# Mutating a nanobody against a DUF4174 protein

The target is a DUF4174 domain-containing protein from Dyadobacter, possibly just one domain of it. The site centers on a strand and its neighboring loops, with helices nearby, and mixes acidic, basic and hydrophobic side chains.

Target sequence: MMIAIIAAESPRQVLLFYTNSGLEKQKSQMAILNARRKDIRERDIQVSQYSSTRNDLSEWKKWDVDSVNAFTFILVGRDGGEKLRSSEVVSAEKLFGLIDAMPMRKDEMRRNENNKPR

Starting nanobody: QVQLQESGGGSVQAGGSLKLSCAASGRTSRIRVMGWFRQAPGQDREFVATIYRTGSTNYADSVKGRFTISRDNAKNTGYLQMNSLKPEDTAVYYCAAGRDGVYDDENSYDYWGQGTQVTVSS

This is the structural model for those sequences.
């Protein structure tokens, strides 16, 4: 008999990097994400925001984001890999469409379908 | 503003290996993502592999474990090491690059090479 050990999967990440000149894009992006909190939770998305006015820009360097770029959106998959990089605001449809097309997300949706009550 | 030139294509027997190169010239400091796509006769262009300047990589399932994408930022050159080649890998291979990009969406890339033929015989 096989004994299965289920390990917790890493969350998907949305990383937002912005300067003062990118505040309009940052606010627009957060409004989009906040309007879809249920969909964000369903896809296990962790949203992190990084302002250029912070004393420590280590995450900017880590993700190859120039500290003079007004706005940068990065999607990181559960495997830790970069899937999308955009200097423009990303719509909810584009974000969720991209995630839902990934093999790992399709597997999750199949598992949830099979576990639904009658 | 950016020109891409592929090289390293050719003919090889199944099980063999080839290494493709993509040399970028022009305003290359803006390139944050490089990728490879391929197109067999009568088929749609398909995603092969992508590498972001962060070192993050993505591969099509059909090539995972056999192909390795890499880049040399000092030379502004990307590479695709293709091992364990199969006849179904026969295609024209295109290099693509951009500042922004969705890893597997050819329409998200700004710059394209002319393509290099890879032929794998059984």
């Amino acid at each position: 008999m096989m004994i299965a050990i289920i390990a917790a999967e890493s969350p998907r990440q949305v990383l937002l990097f912005y300067t003062n000149s990118g505040l309009e894009k940052q606010k627009s992006q957060m409004a989009i994400l906040n309007a879809r909190r249920k969909d964000i939770r369903e896809r296990d998305i962790q949203v992190s925001q990084y302002s250029s006015t912070r004393n420590d820009l280590s995450e900017w360097k880590k993700w190859d984001v120039d500290s003079v770029n007004a706005f940068t959106f990065i999607l990181v998959g559960r495997d830790g890999g970069e899937k999308l990089r955009s200097s423009e605001v990303v719509s909810a449809e584009k974000l969720f469409g991209l995630i839902d097309a990934m093999p790992m997300r399709k597997d999750e949706m199949r598992r949830n379908e099979n576990n639904k009550p009658r | 503003q950016v020109q891409l030139q592929e090289s390293g294509g050719g003919s090889v027997q199944a099980g063999g290996s080839l290494k493709l190169s993509c040399a970028a010239s022009g305003r290359t400091s803006r390139i944050r993502v490089m990728g490879w796509f391929r197109q067999a006769p009568g088929q749609d262009r398909e995603f092969v592999a992508t590498i972001y300047r962060t070192g993050s990589t993505n591969y099509a399932d059909s090539v995972k474990g056999r192909f390795t994408i890499s880049r040399d930022n000092a030379k502004n050159t990307g590479y695709l090491q293709m091992n364990s080649l199969k006849p179904e890998d026969t295609a024209v291979y295109y290099c693509a690059a951009g500042r922004d990009g969705v890893y597997d969406d050819e329409n998200s890339y700004d710059y394209w090479g002319q393509g290099t033929q890879v032929t794998v015989s059984s």

Every structure and effect on binding described here is computed, not measured. Residues are numbered sequentially along each chain, without an antibody numbering scheme. Mutations are always in the nanobody, whose binding loops are CDR1, CDR2 and CDR3. Each mutant is compared with the template, the best design so far.

## Tyr103 to arginine

In CDR3, Tyr103 rests against target Lys83, and their backbones hydrogen-bond. What does arginine in its place do?

Prediction: The mutant ranks far lower, with no reliable pose. Arginine could keep the backbone bond, so the likelier trouble is losing the ring and putting a positive charge beside a lysine.

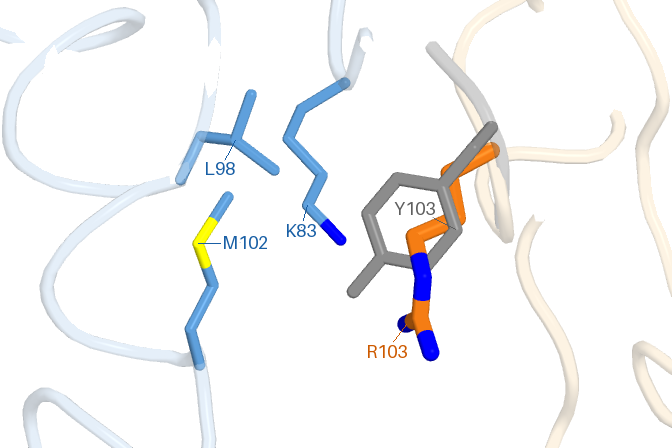
Arginine at 103 overlaid on the template's pose near target Lys83, Leu98 and Met102, with the old side chain gray, the new one orange and target residues blue. These views use one predicted model apiece and draw its polar contacts as dashes; only those that persist from model to model count as bonds in the text.

## Ser56 to tyrosine

Ser56 in CDR2 touches target Glu82 and hydrogen-bonds to its backbone. How does tyrosine fare here?

Prediction: It badly underperforms in silico, and the complex becomes uncertain. A serine this close to the target's backbone may leave no room for a ring.

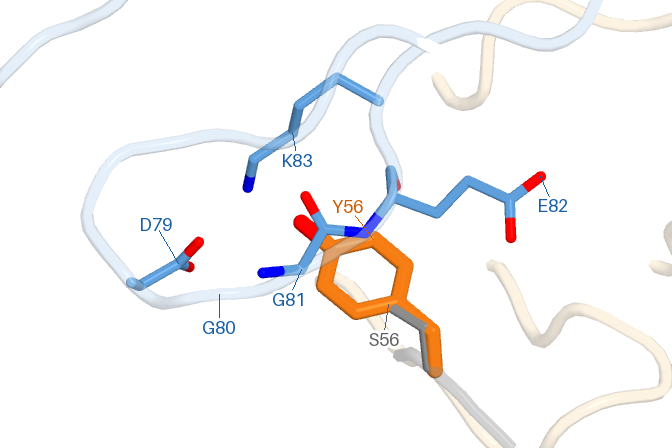
Tyrosine at 56 overlaid on the template's pose near target Gly80, Gly81 and Glu82.

## Arg53 to leucine, Thr54 to isoleucine

In CDR2, Arg53 forms a salt bridge with target Asp64, while Thr54 contacts Trp63 and hydrogen-bonds to Glu82. What happens with leucine and isoleucine in their places?

Prediction: The pair is predicted to be very harmful, leaving no dependable pose. Neither hydrocarbon side chain can bond to those acidic partners, though the blame cannot be divided.

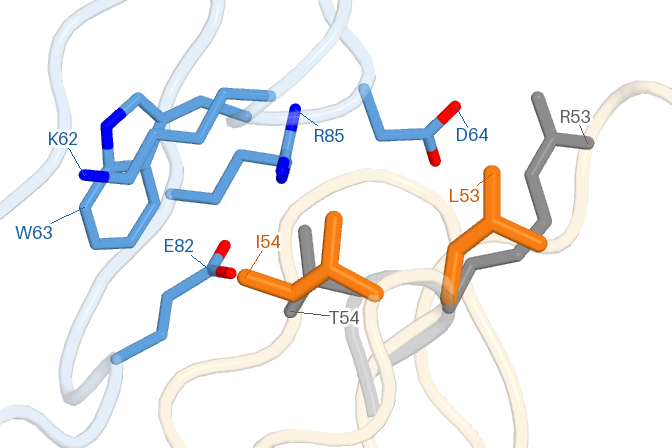
Leucine 53 and isoleucine 54 overlaid on the template's pose near target Trp63, Asp64 and Glu82.

## Asp100 to glutamate, Tyr103 to glutamine

Asp100 in CDR3 lies against target Arg85 and Ser86 and hydrogen-bonds to Ser87. What about glutamate there, plus glutamine in place of Tyr103, the neighbor of target Lys83?

Prediction: This mutant ranks much lower and has no convincing placement. Glutamate preserves the charge, making the lost ring a plausible suspect, but neither mutation is isolated.

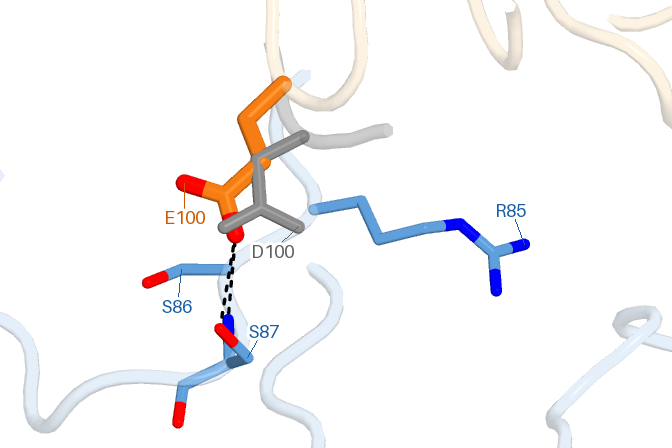
Glutamate at 100 with target Arg85, Ser86 and Ser87.

## Tyr52 to valine, Thr54 to proline, Ser56 to glycine, Arg99 to threonine

Tyr52 in CDR2 leans on target Glu82 and hydrogen-bonds to the Lys83 backbone. Thr54 and Ser56 bond to Glu82, and Arg99 in CDR3 grazes Arg85 and Ser87. What if they become valine, proline, glycine and threonine, respectively?

Prediction: The ranking falls steeply, and no clear pose emerges. CDR2 loses its bonding hydroxyl groups, and proline and glycine may also reshape it.

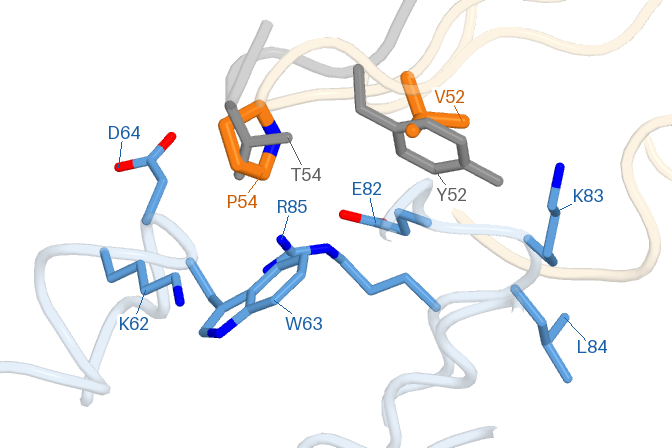
Valine 52 and proline 54 with target Trp63, Glu82 and Lys83.

## Ser56 to lysine

Ser56 bonds to the backbone of the target's acidic Glu82. How does lysine in its place compare?

Prediction: Lysine ranks far below serine, without a trustworthy pose. Together with the tyrosine result, this suggests that a close fit matters more here than an opposite charge.

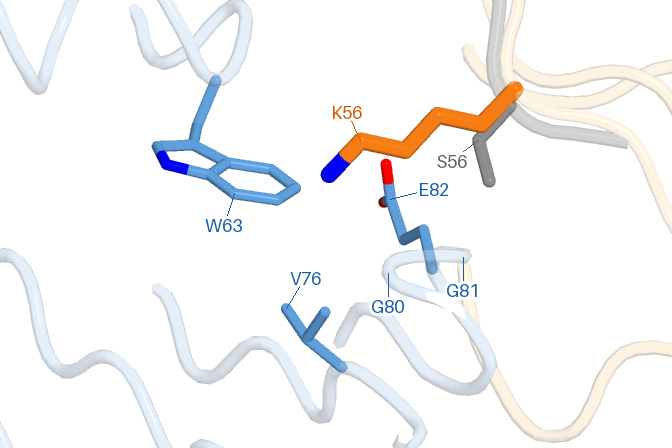
Lysine at 56 overlaid on the template's pose near target Trp63, Gly81 and Glu82.

## Arg53 to lysine

Arg53 lies against target Asp64 and pairs with its charge. What does lysine do there?

Prediction: Although conservative, the mutation is predicted to be strongly harmful, and the binding arrangement is unresolved. The salt bridge may depend on arginine's longer reach or its flat guanidinium group.

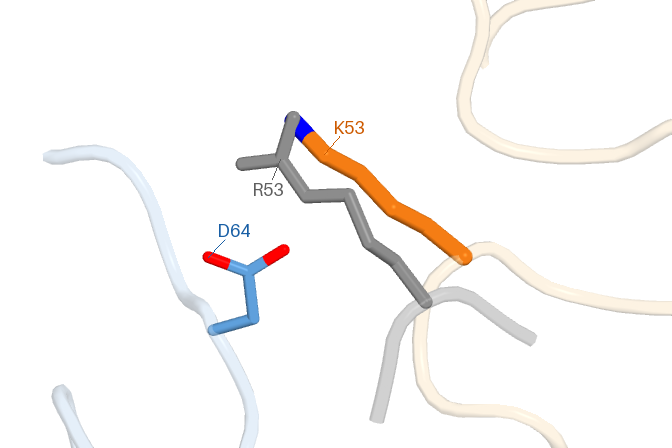
Lysine at 53 with target Asp64.

## Thr54 to arginine, Ser56 and Asn58 to tyrosine, Tyr103 to aspartate

Thr54, Ser56 and Asn58 of CDR2 all hydrogen-bond to target Glu82. Asn58 and Tyr103 both engage Lys83. What follows from arginine at 54, tyrosines at 56 and 58, and aspartate at 103?

Prediction: The combination underperforms heavily in silico and yields no credible pose. Tyrosine at 56 does this alone, so little can be learned about the other mutations.

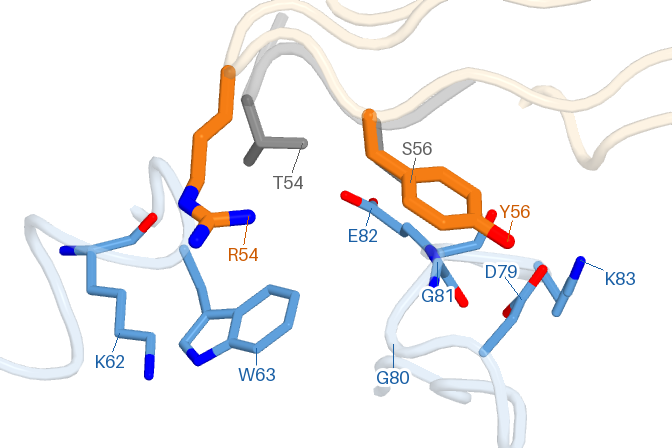
Arginine 54 and tyrosine 56 overlaid on the template's pose near target Trp63, Glu82 and Lys83.

## Arg32 to tyrosine, Gly101 to tryptophan

Arg32 in CDR1 forms a salt bridge with target Asp64 and bonds to its backbone, while lying against the like-charged Arg85. Gly101 in CDR3 pairs backbones with Arg85. What about tyrosine in place of Arg32 and tryptophan in place of Gly101?

Prediction: The mutant ranks far lower, its position on the target uncertain. Tyrosine cannot make the salt bridge, and tryptophan may crowd the paired backbones.

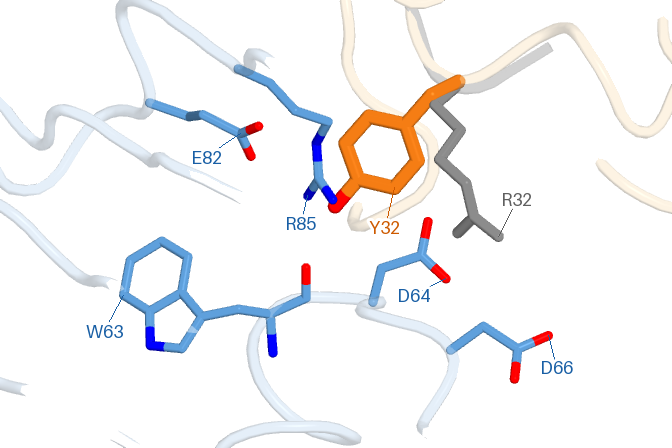
Tyrosine at 32 overlaid on the template's pose near target Asp64, Asp66 and Arg85.

## Arg32 to lysine

Arg32 sits between an attractive charge, target Asp64, and a repulsive one, Arg85. How does lysine fare in its place?

Prediction: It outperforms arginine in silico by a wide margin and becomes the template. Lys32 keeps the Asp64 bonds and adds a salt bridge to Asp66. It still touches Arg85, but the charges are no longer close, so improved electrostatics may explain the gain. Nanobody Tyr52 also picks up a hydrogen bond to the backbone of target Leu84.

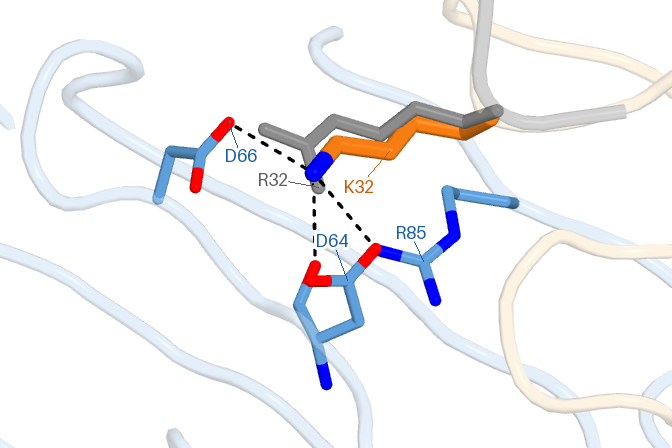
Lysine at 32 with target Asp64, Asp66 and Arg85.

## Tyr52 to alanine, Arg99 to tyrosine, Asp100 to asparagine, Gly101 to aspartate

In this template, Tyr52 bonds to the backbone of target Lys83 and Leu84, Arg99 to Asn69 and Ser87, Asp100 to Ser87, and Gly101 to Arg85. What if they become alanine, tyrosine, asparagine and aspartate, respectively?

Prediction: Together they are predicted to be highly harmful, with no settled pose. They disturb contacts all along the target strand, so no single cause stands out.

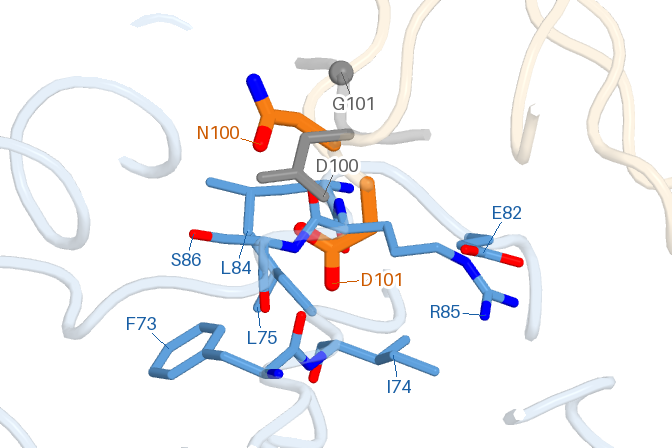
Asparagine 100 and aspartate 101 overlaid on the template's pose near target Leu84, Arg85 and Ser86.

## Asp100 and Tyr103 to arginine

Asp100 lies along target Arg85 through Ser87, and Tyr103 against Lys83. What does arginine in place of each do?

Prediction: The ranking drops sharply, and no reliable complex forms in the model. Both positive charges would sit near basic target residues. Arginine at 103 already fares poorly alone, leaving the effect at 100 unclear.

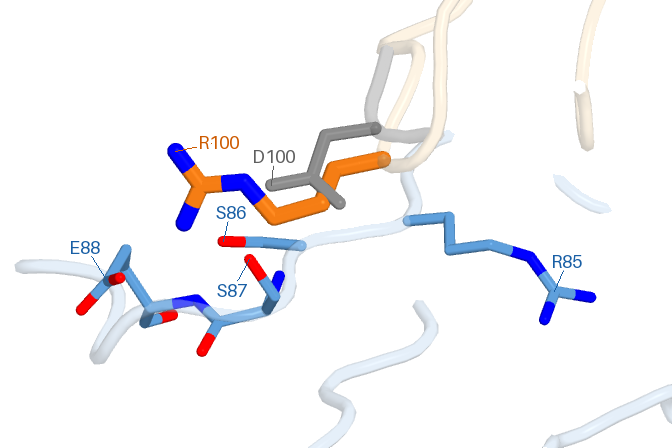
Arginine at 100 overlaid on the template's pose near target Arg85, Ser86 and Ser87.

## Thr54 to arginine

Thr54 touches target Trp63 and hydrogen-bonds to Glu82. What happens with arginine in its place?

Prediction: This mutant ranks much lower. Arg54 keeps the Trp63 contact but bonds to the backbone of target Lys62 instead of Glu82. Nanobody Tyr52 loses its contact with the Lys83 side and its bond to Leu84, suggesting that in this template the longer side chain unsettles CDR2.

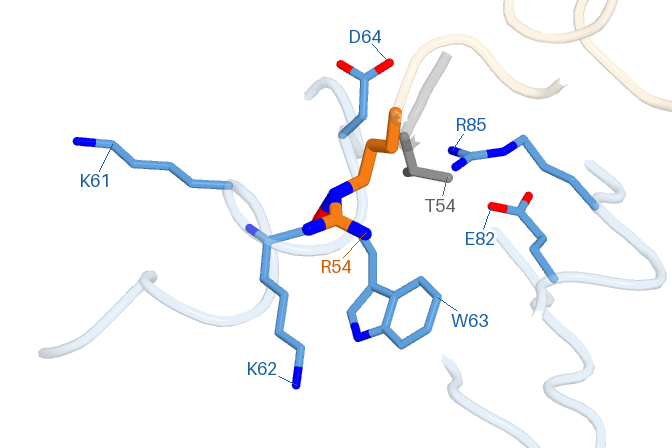
Arginine at 54 with target Lys62, Trp63 and Glu82.

## Arg30 to serine, Tyr52 to tryptophan

Arg30 in CDR1 has no lasting target contact. Tyr52 rests on target Glu82 and Lys83 and bonds to the backbone of Lys83 and Leu84. What about serine in place of Arg30 and tryptophan in place of Tyr52?

Prediction: The pair ranks higher, and both mutations enter the template. Trp52 spreads from Glu82 through Arg85 and hydrogen-bonds to the Glu82 backbone, while Ser30 stays clear of the target. Broader coverage may explain the gain, though tryptophan is not tested alone.

There are tradeoffs. Ser56 loses its packing against target Gly81 and Glu82, Asn58 loses its bond to Lys83, and the charge of Lys32 moves close to Arg85.

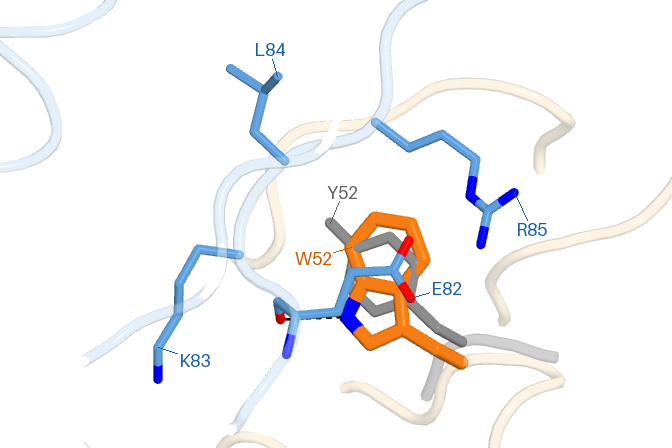
Tryptophan at 52 with target Glu82, Lys83, Leu84 and Arg85.

## Lys32 and Asp104 to tryptophan, Gly101 to glutamine, Tyr103 to aspartate

Lys32 bridges target Asp64 and Asp66. In CDR3, Gly101 and Tyr103 pair backbones with Arg85 and Lys83, and Asp104 brushes Leu98. What follows from tryptophans at 32 and 104, glutamine at 101 and aspartate at 103?

Prediction: The mutant severely underperforms in silico and lacks a dependable pose. Losing the salt bridges while altering the strand-pairing residues probably removes too much support.

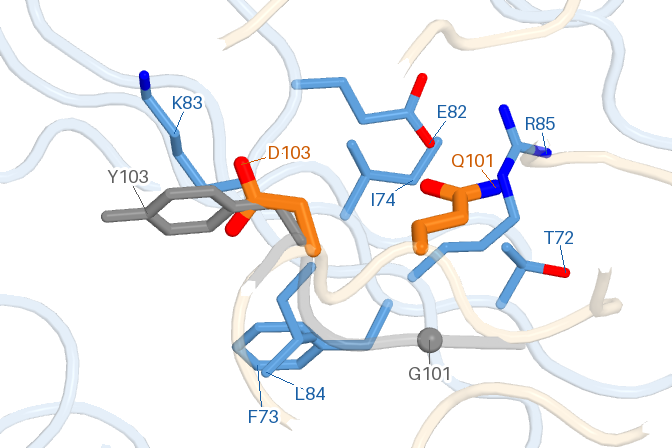
Glutamine 101 and aspartate 103 overlaid on the template's pose near target Lys83, Leu84 and Arg85.

## Lys32 and Thr54 to arginine, Asp100 to glutamate, Asp110 to threonine

Lys32 pairs with target Asp64 and Asp66, Thr54 now touches only Trp63, and Asp100 bonds to Ser87. Asp110 in CDR3 makes no persistent contact. What about arginines at 32 and 54, glutamate at 100 and threonine at 110?

Prediction: The set is predicted to be helpful and is carried forward. Arg54 lies against target Trp63 and Asp64 and forms a salt bridge with Glu82, although it also nears Arg85. Arg32 keeps Asp64 but gives up Asp66, Glu100 preserves the aspartate's contacts, and Thr110 stays off the target. Asn58 regains its Lys83 bond, while Trp52 pulls away from Lys83 and Leu84, and Val102 from Leu84.

The new salt bridge may contribute, but no mutation can take sole credit. In earlier templates, arginine ranks far below threonine at 54 and lysine at 32, so context appears to matter.

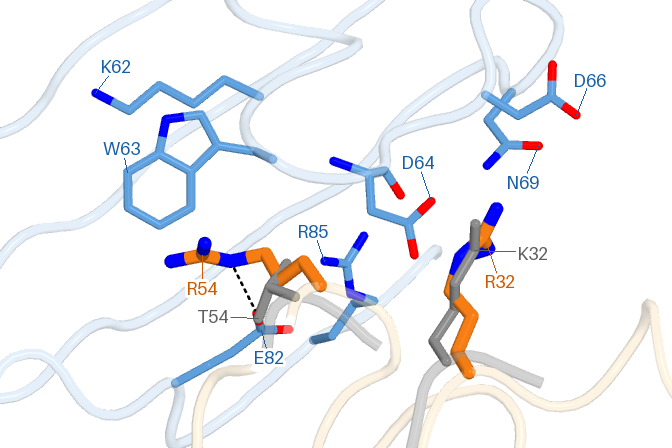
Arginines at 32 and 54 with target Trp63, Asp64, Glu82 and Arg85.

## The resulting design

That last mutant is the best overall, ranking far above the starting nanobody with a confidently predicted interface. It carries Ser30, Trp52, Arg54, Glu100 and Thr110, with position 32 back at arginine.

Final sequence: QVQLQESGGGSVQAGGSLKLSCAASGRTSSIRVMGWFRQAPGQDREFVATIWRRGSTNYADSVKGRFTISRDNAKNTGYLQMNSLKPEDTAVYYCAAGREGVYDDENSYTYWGQGTQVTVSS

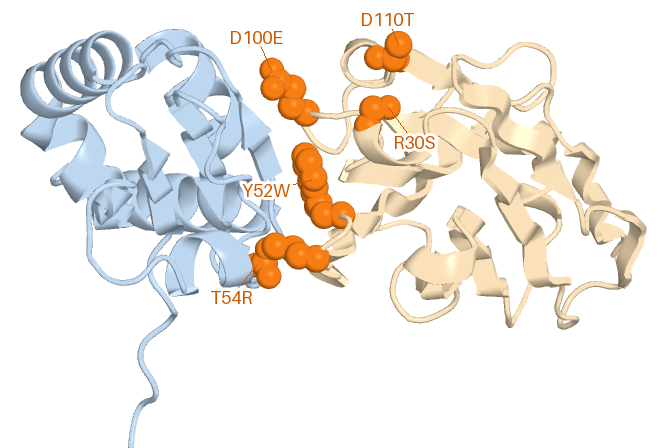
The whole final complex, with the target pale blue, the nanobody pale orange and side chains that differ from the start as orange spheres.

## What this target wants

The predictions favor a binder that follows the target from Glu82 to Ser87. In CDR3, Gly101 and Tyr103 pair with the strand's backbone, Val102 meets target Leu98, and either acidic residue at 100 bonds to Ser87. In CDR2, they favor an aromatic at 52, with small polar Ser56 and Asn58 against the Glu82 backbone.

Near target Asp64, the preference is for positive charge: lysine or arginine at 32, and specifically arginine at 53. Position 54 borders Trp63 and Glu82, and arginine there appears in a higher-ranking design only where it forms the Glu82 salt bridge.

The clearest things to avoid are large side chains at 56, lysine at 53 and arginine at 103. Replacing Gly101, or putting an aromatic at 32, also accompanies poor predictions, though only in combination with other mutations.